User: The target is human syntenin 1: GAMDPRTITMHKDSTGHVGFIFKNGKITSIVKDSSAARNGLLTEHNICEINGQNVIGLKDSQIADILSTSGTVVTITIMPAF
The starting antibody Fv is: VH: QVQLQESGPGLVKPSETLSLTCTVSGGSISDDDPEWGWIRQPPGKGLEWIGSIDDSGSTNYNPSLKSRVTISVDTSKNQFSLKMNSMTAADTAVYYCARLDEVYDFLRGILPLHYFDYWGQGTLVTVSS VL: QSALTQPPSVSGAPGQRVAISCTGSSANGVDILAAHWYQQLPRTAPKLLIYGGDVRPSGVPDRFSGSQSGTSASLVITGLQPEDEADYFCQSTDVKLNALVFGTGTKVTVL
Where do they meet?

Expert: The site spans the target's strand from Phe20 to Lys23, the loop before it, the strand carrying Thr28 and Ser29, and the helix from Asp60 to Ser68. VH CDR-H3 makes most of the contacts, with VL CDR-L2 alongside. Numbering is sequential along each chain. All structures and outcomes here are computed, and none has been tested by experiment.

User: How does a mutant combining VH Leu107 to His, VH Arg108 to Val and VL Gly53 to Asn compare with the start?

Expert: It is predicted to bind better. VH His107 lies against target His17, as the leucine does. VH Val108 gives up the arginine's faint touch on target Thr15 and His17, while VL Asn53 brushes target Ile21 and Ser29. VL Gly52 and Asp54 lose hydrogen bonds to that serine. No single change can take the credit, and all three enter the baseline.

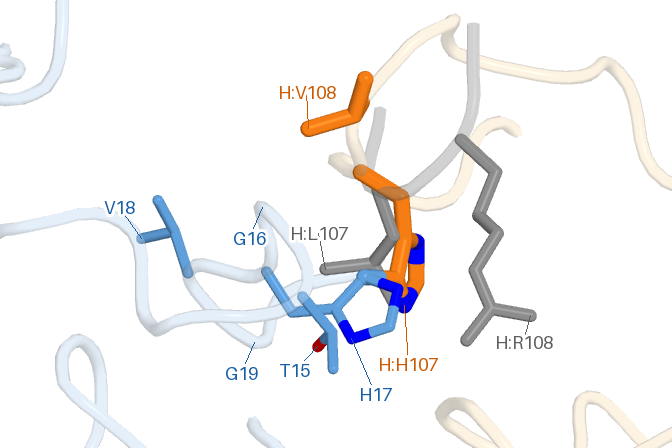
VH Leu107 to His and Arg108 to Val near target residues Thr15 through Gly19, with old side chains gray, new ones orange and the target blue. These views use one predicted model apiece and draw its polar contacts as dashes; the text goes by what most predictions agree on, which may be fewer bonds.

User: How does VH Asp101 to Gln measure up against that baseline?

Expert: It is a worse binder in the model. This CDR-H3 aspartate forms a salt bridge with target Lys23, and glutamine offers only a neutral hydrogen bond. VL Asp54 regains its bond to target Ser29, but that apparently cannot replace the charge pairing.

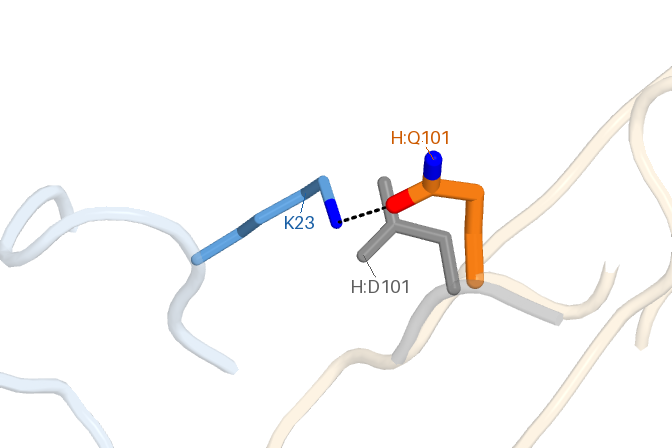
VH Asp101 to Gln beside target Lys23.

User: Could VH Tyr104 to Ile give a tighter hold?

Expert: No, the predicted hold is far looser. Isoleucine keeps the backbone hydrogen bond to target Phe22 and contact with Phe22 and Asp60, but misses Ser61 and Ala64. The ring's reach from strand to helix probably matters more than the contact VH Val108 gains with target His17.

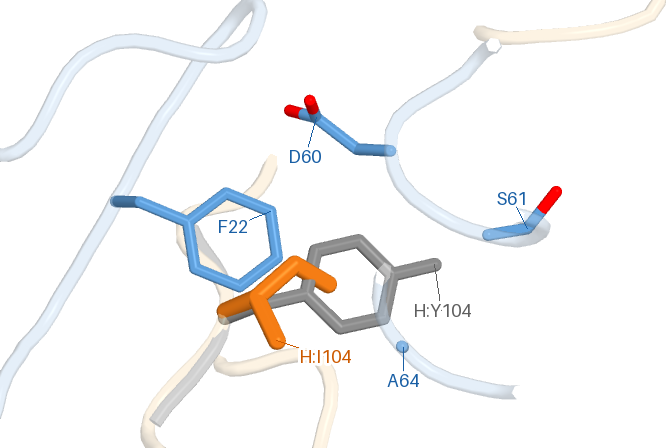
VH Tyr104 to Ile with target Phe22, Asp60, Ser61 and Ala64.

User: What does VH Tyr115 to Thr do to binding?

Expert: The computed binding is far worse. In the baseline, this CDR-H3 tyrosine hydrogen-bonds to target Lys23. The mutant has no reliable placement on the target, so its contacts cannot be read. Threonine's hydroxyl may sit too close to the backbone to reach the lysine.

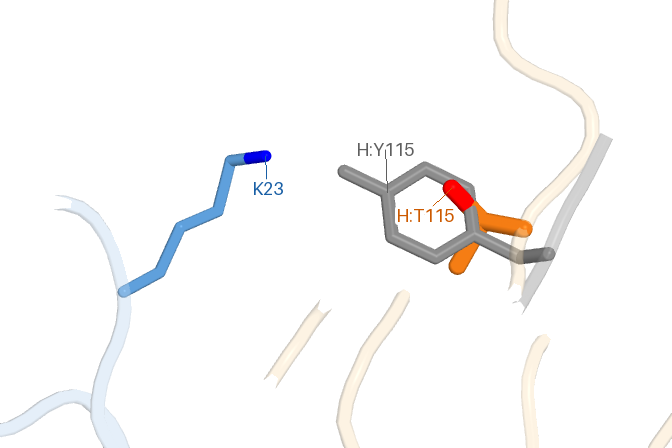
VH Tyr115 to Thr near target Lys23.

User: How would you rate VH Tyr115 to Trp?

Expert: A far worse binder is predicted, again without a trustworthy complex. Tryptophan is aromatic but bulkier, and lacks the hydroxyl. Together with threonine, it suggests that the position needs both tyrosine's shape and its polar tip.

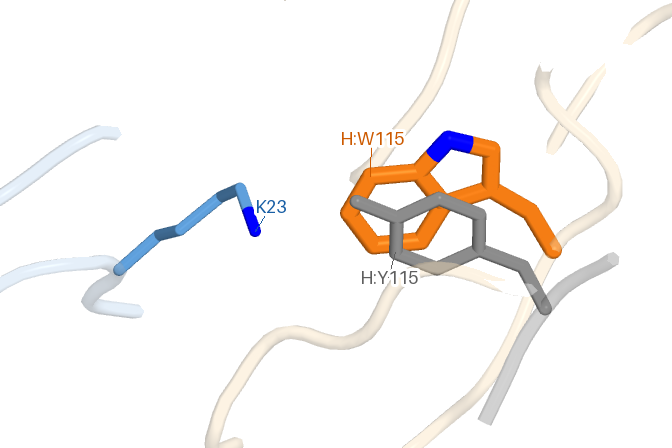
VH Tyr115 to Trp near target Lys23.

User: Might VL Val55 to Ile tighten the grip?

Expert: No, the modelled grip is looser. This CDR-L2 valine only grazes target Thr28, and isoleucine rests on it more fully. However, VH Tyr115 loses its hydrogen bond to target Lys23, so the extra bulk may shift the fit.

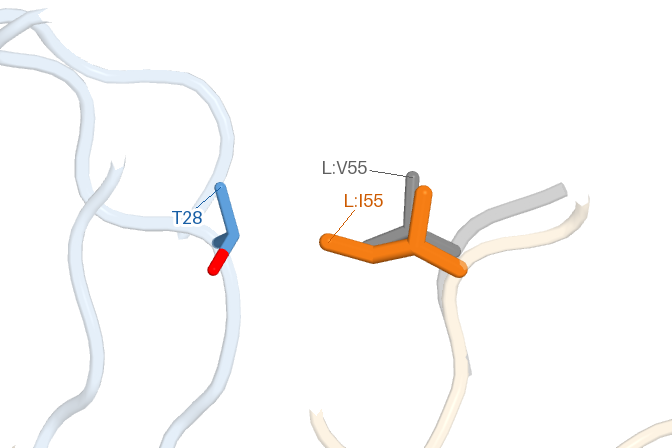
VL Val55 to Ile beside target Thr28.

User: Does VH Asp101 to Tyr help or hurt binding?

Expert: It hurts greatly in the prediction. The salt bridge to target Lys23 dwindles to a glancing contact. Glutamine, which keeps a hydrogen bond, costs less, so a compact, negatively charged partner seems to suit the lysine best.

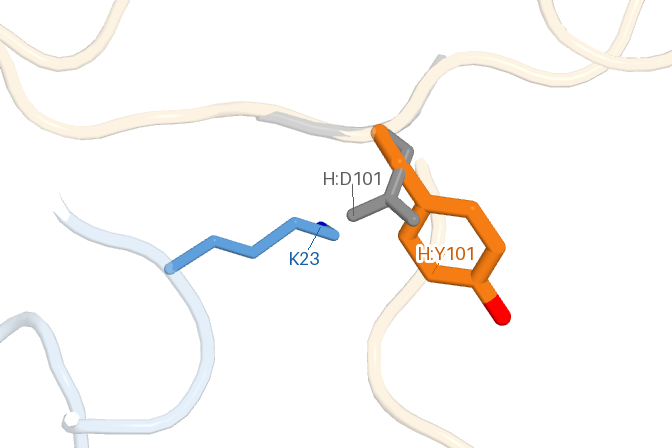
VH Asp101 to Tyr beside target Lys23.

User: Is VH Val103 to Ile a better, worse or equivalent binder?

Expert: Worse, the model says. Both side chains sit against target Ile21 and Lys23. The mutant even adds backbone hydrogen bonds from VH Phe106 to target Gly19 and from VH His107 to target His17, and VH Val108 settles against His17. The contacts do not explain the decline.

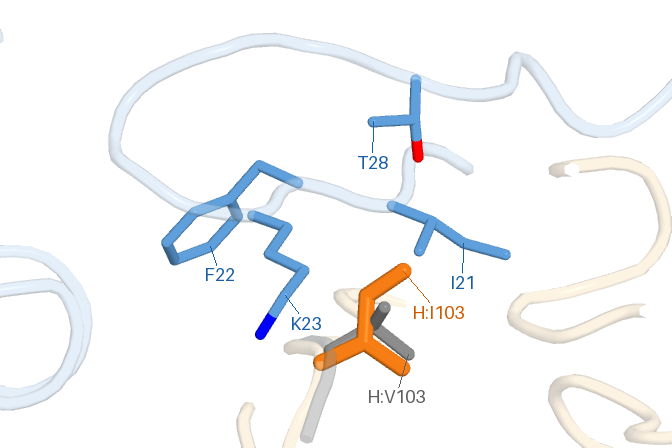
VH Val103 to Ile with target Ile21, Phe22, Lys23 and Thr28.

User: Would VH Tyr104 to Gln hold the target more tightly?

Expert: No, a far looser hold is expected, and the binding mode becomes uncertain. Flexible, polar glutamine presumably cannot supply the broad surface that tyrosine lays against target Phe22 and the helix. Neither it nor isoleucine stands in for the ring.

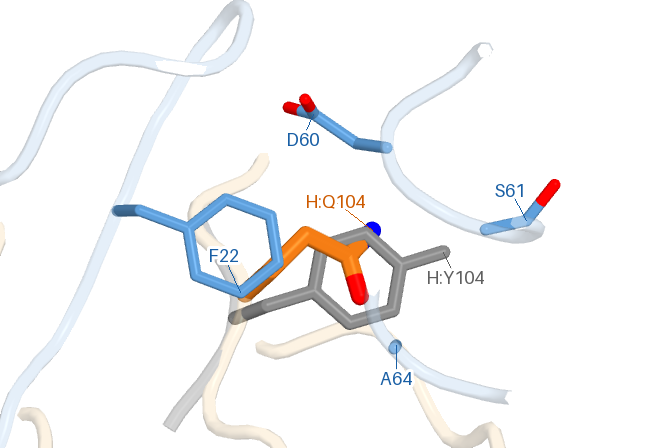
VH Tyr104 to Gln with target Phe22, Asp60, Ser61 and Ala64.

User: Where does VH Ile110 to Gly leave binding?

Expert: Better, according to the prediction. This CDR-H3 isoleucine leans on target Ala64, whereas glycine only skims Ala64 and Asp65. Removing the side chain may relieve crowding or let the loop bend more comfortably beside the helix. VH Gly110 joins the baseline.

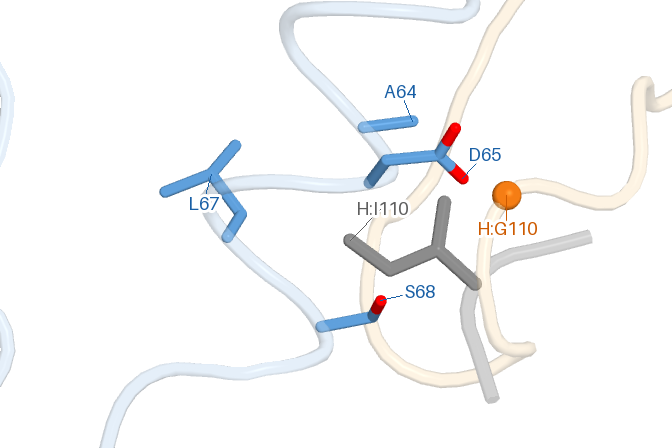
VH Ile110 to Gly with target Ala64, Asp65, Leu67 and Ser68.

User: What is the verdict on VL Gly52 to Asp?

Expert: A far worse binder by prediction, with no dependable docking. The glycine lightly touches target Ile21 and Ser29. Aspartate probably forces bulk and charge into a tight space beside a hydrophobic residue, though CDR-L2 may also need glycine's flexibility.

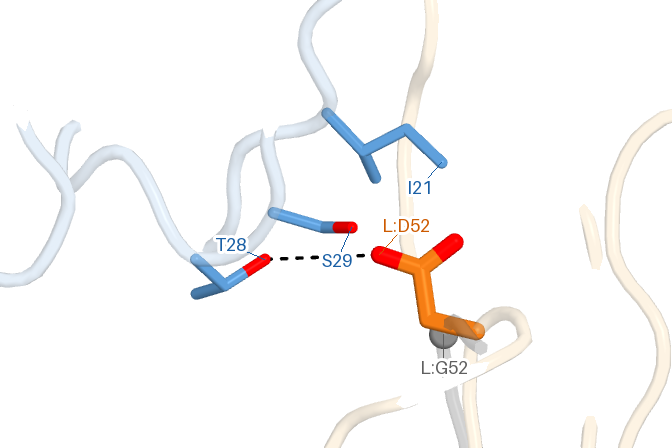
VL Gly52 to Asp with target Ile21, Thr28 and Ser29.

User: Could VH Phe106 to Val strengthen the hold?

Expert: Yes, the computed hold is tighter. Phenylalanine contacts target Lys12, Val18, Phe20 and Leu67, and valine keeps only Val18 and Leu67. Meanwhile, VH Gly110 gains a backbone hydrogen bond to target Asp65. A smaller hydrophobic side chain may let the loop settle closer to the helix. VH Val106 is carried forward.

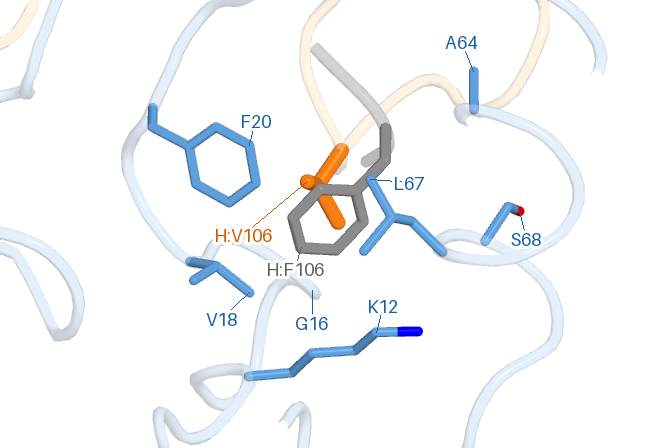
VH Phe106 to Val with target Lys12, Val18, Phe20 and Leu67.

User: How well does the mutant with VL Asp54 to His bind, next to the baseline?

Expert: Far worse in the model. Aspartate just brushes target Thr28 and Ser29, while histidine hydrogen-bonds to the Thr28 backbone and lies against Ser29. VL Asn53 also bonds to target Ser29 and VH Asp105 meets target Ile21, but VH Gly110 loses its bond to target Asp65. The contacts do not readily account for so large a drop.

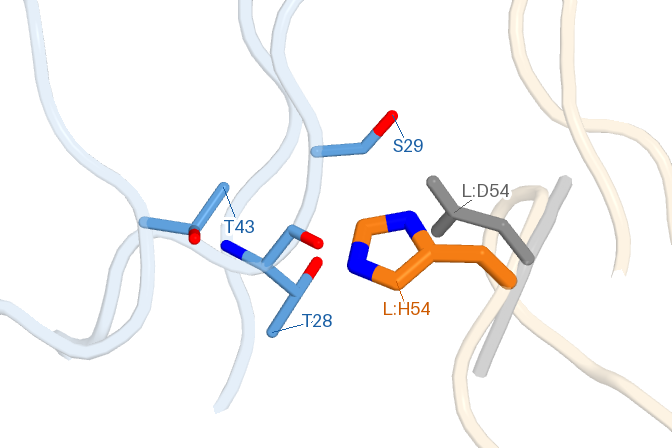
VL Asp54 to His with target Thr28, Ser29 and Thr43.

User: How do VH Ser56 to Arg, VH Val106 to Phe and VL Asp54 to Thr fare together?

Expert: They make a far worse predicted binder. VH position 56, in CDR-H2, has no lasting target contact either way. VH Phe106 recovers target Lys12 and Phe20, and VL Thr54 bonds to the target Thr28 backbone. Gains elsewhere include a salt bridge from VH Asp33 to target Lys59, while VH Gly110 loses its bond to target Asp65. Undoing the favorable valine plausibly contributes, but the effects cannot be separated.

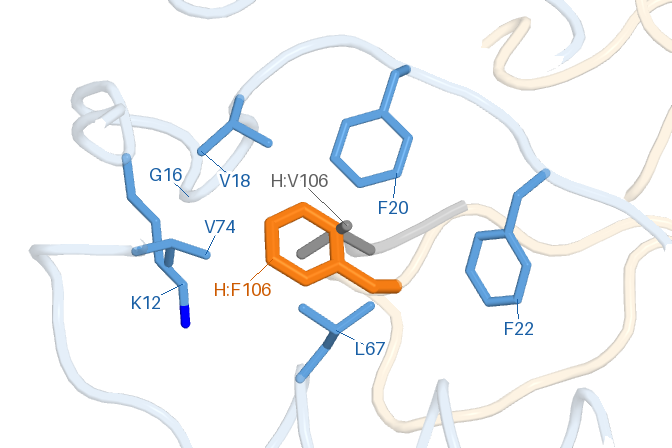
VH Val106 to Phe with target Lys12, Val18, Phe20 and Leu67.

User: Is the hold any tighter with VL Ile32 to Val?

Expert: No, the predicted hold stays similar, so the baseline keeps isoleucine. Neither residue at this CDR-L1 position steadily contacts the target. The bond from VH Gly110 to target Asp65 disappears here too, which suggests it is not decisive by itself.

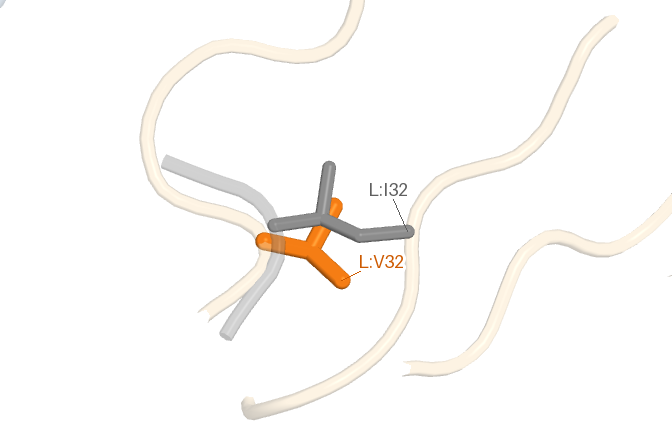
VL Ile32 to Val, with no target residue close enough to draw.

User: What happens to binding with VH Val103 to Phe, Asp105 to Leu and Gly109 to Arg?

Expert: It is far worse, as modelled, with no convincing pose. In the baseline, VH Val103 meets target Ile21 and Lys23, VH Asp105 grazes target Phe20 and Ile21, and VH Gly109 skims the helix. Enlarging all three may overcrowd the interface, but no one change can be blamed.

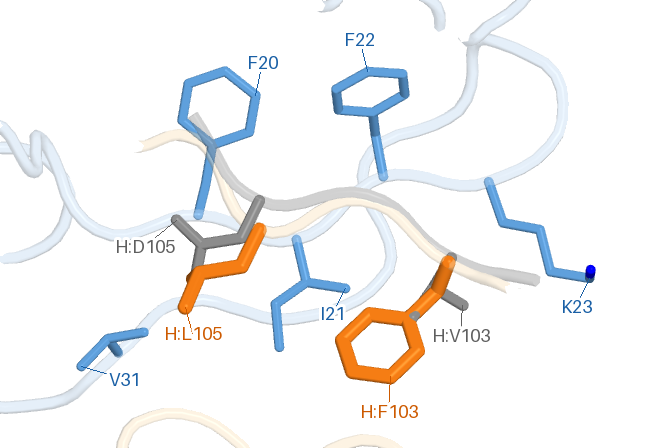
VH Val103 to Phe and Asp105 to Leu near target Phe20, Ile21, Phe22, Lys23 and Val31.

User: How does VL Val55 to Ile rate against the current baseline?

Expert: It is again a worse binder by prediction. Isoleucine makes fuller contact with target Thr28, and VH Asp105 gains contact with target Ile21. This time the VH Tyr115 bond survives, so its loss cannot explain both results. The contacts leave the preference for valine unexplained.

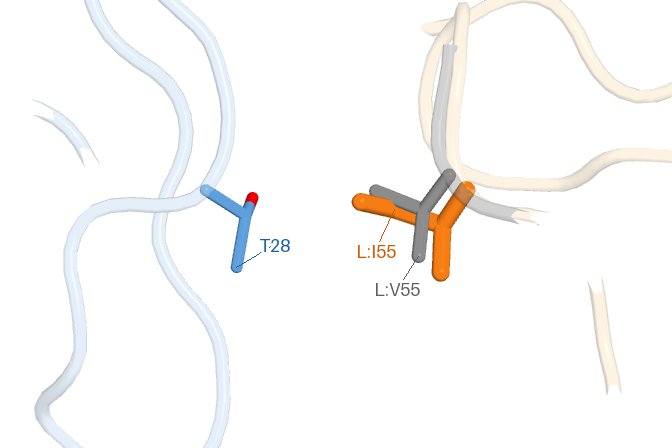
VL Val55 to Ile beside target Thr28.

User: Could VH His107 to Leu, VH Gly109 to Arg and VL Asp54 to Thr tighten the hold?

Expert: No, the computed hold is looser. In this baseline, VH His107 hydrogen-bonds to target His17 and the Thr15 backbone, whereas leucine merely rests against Gly16 and His17. VH Arg109 brushes only target Ser68, where glycine also skims Ala64 and Asp65. VL Thr54 bonds to the target Thr28 backbone, and VL Val55 leans on that residue. Losing histidine's bonds is a plausible cost, though it is not isolated.

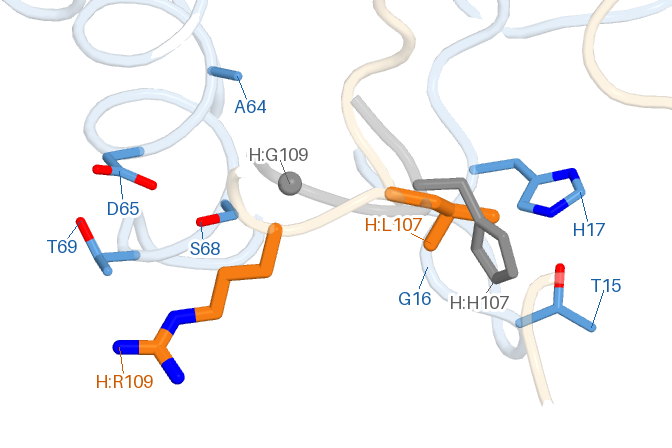
VH His107 to Leu and Gly109 to Arg near target Thr15, His17, Ala64, Asp65 and Ser68.

User: Which design is best overall?

Expert: The best is the current baseline: VH: QVQLQESGPGLVKPSETLSLTCTVSGGSISDDDPEWGWIRQPPGKGLEWIGSIDDSGSTNYNPSLKSRVTISVDTSKNQFSLKMNSMTAADTAVYYCARLDEVYDVHVGGLPLHYFDYWGQGTLVTVSS VL: QSALTQPPSVSGAPGQRVAISCTGSSANGVDILAAHWYQQLPRTAPKLLIYGNDVRPSGVPDRFSGSQSGTSASLVITGLQPEDEADYFCQSTDVKLNALVFGTGTKVTVL
It carries VH Phe106 to Val, Leu107 to His, Arg108 to Val and Ile110 to Gly, plus VL Gly53 to Asn. It is predicted to bind far better than the start, with a confidently modelled interface.

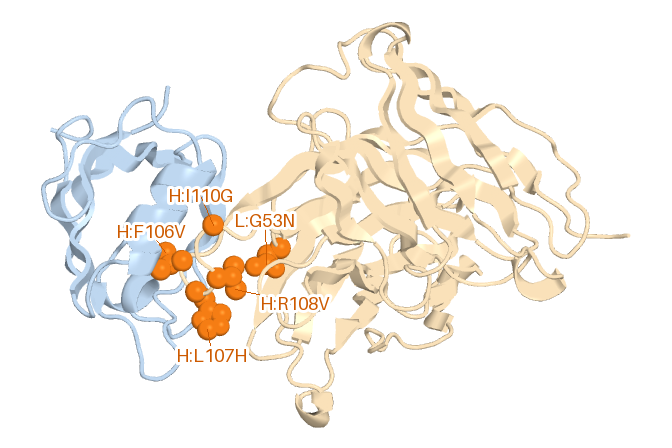
The final complex, with the target pale blue, the binder pale orange and side chains that differ from the start as orange spheres.

User: What does this target want from a binder?

Expert: The predictions favor a CDR-H3 that surrounds target Lys23, with a negative charge at VH Asp101, a tyrosine at VH 115, a compact hydrophobe at VH Val103 and a backbone hydrogen bond from VH Glu102. They also favor the ring of VH Tyr104, which spans target Phe22 and the helix while its backbone pairs with the strand.

Further along, small residues do well: valine at VH 106 against target Val18 and Leu67, and glycine at VH 110 beside the helix. VH His107 offers hydrogen bonds to target Thr15 and His17, although its benefit is never tested alone. Supporting contacts, left unvaried, join VH Asp32 to target Lys59, VL Tyr51 to target Lys23 and VL Leu33 to target His17.

The models argue against removing the charge at VH 101, replacing VH Tyr104 or Tyr115, and enlarging VH Val103 or VL Gly52, Asp54 or Val55. On this surface, added contacts often accompany weaker predicted binding, so well-matched size and chemistry appear to count for more than extra bulk.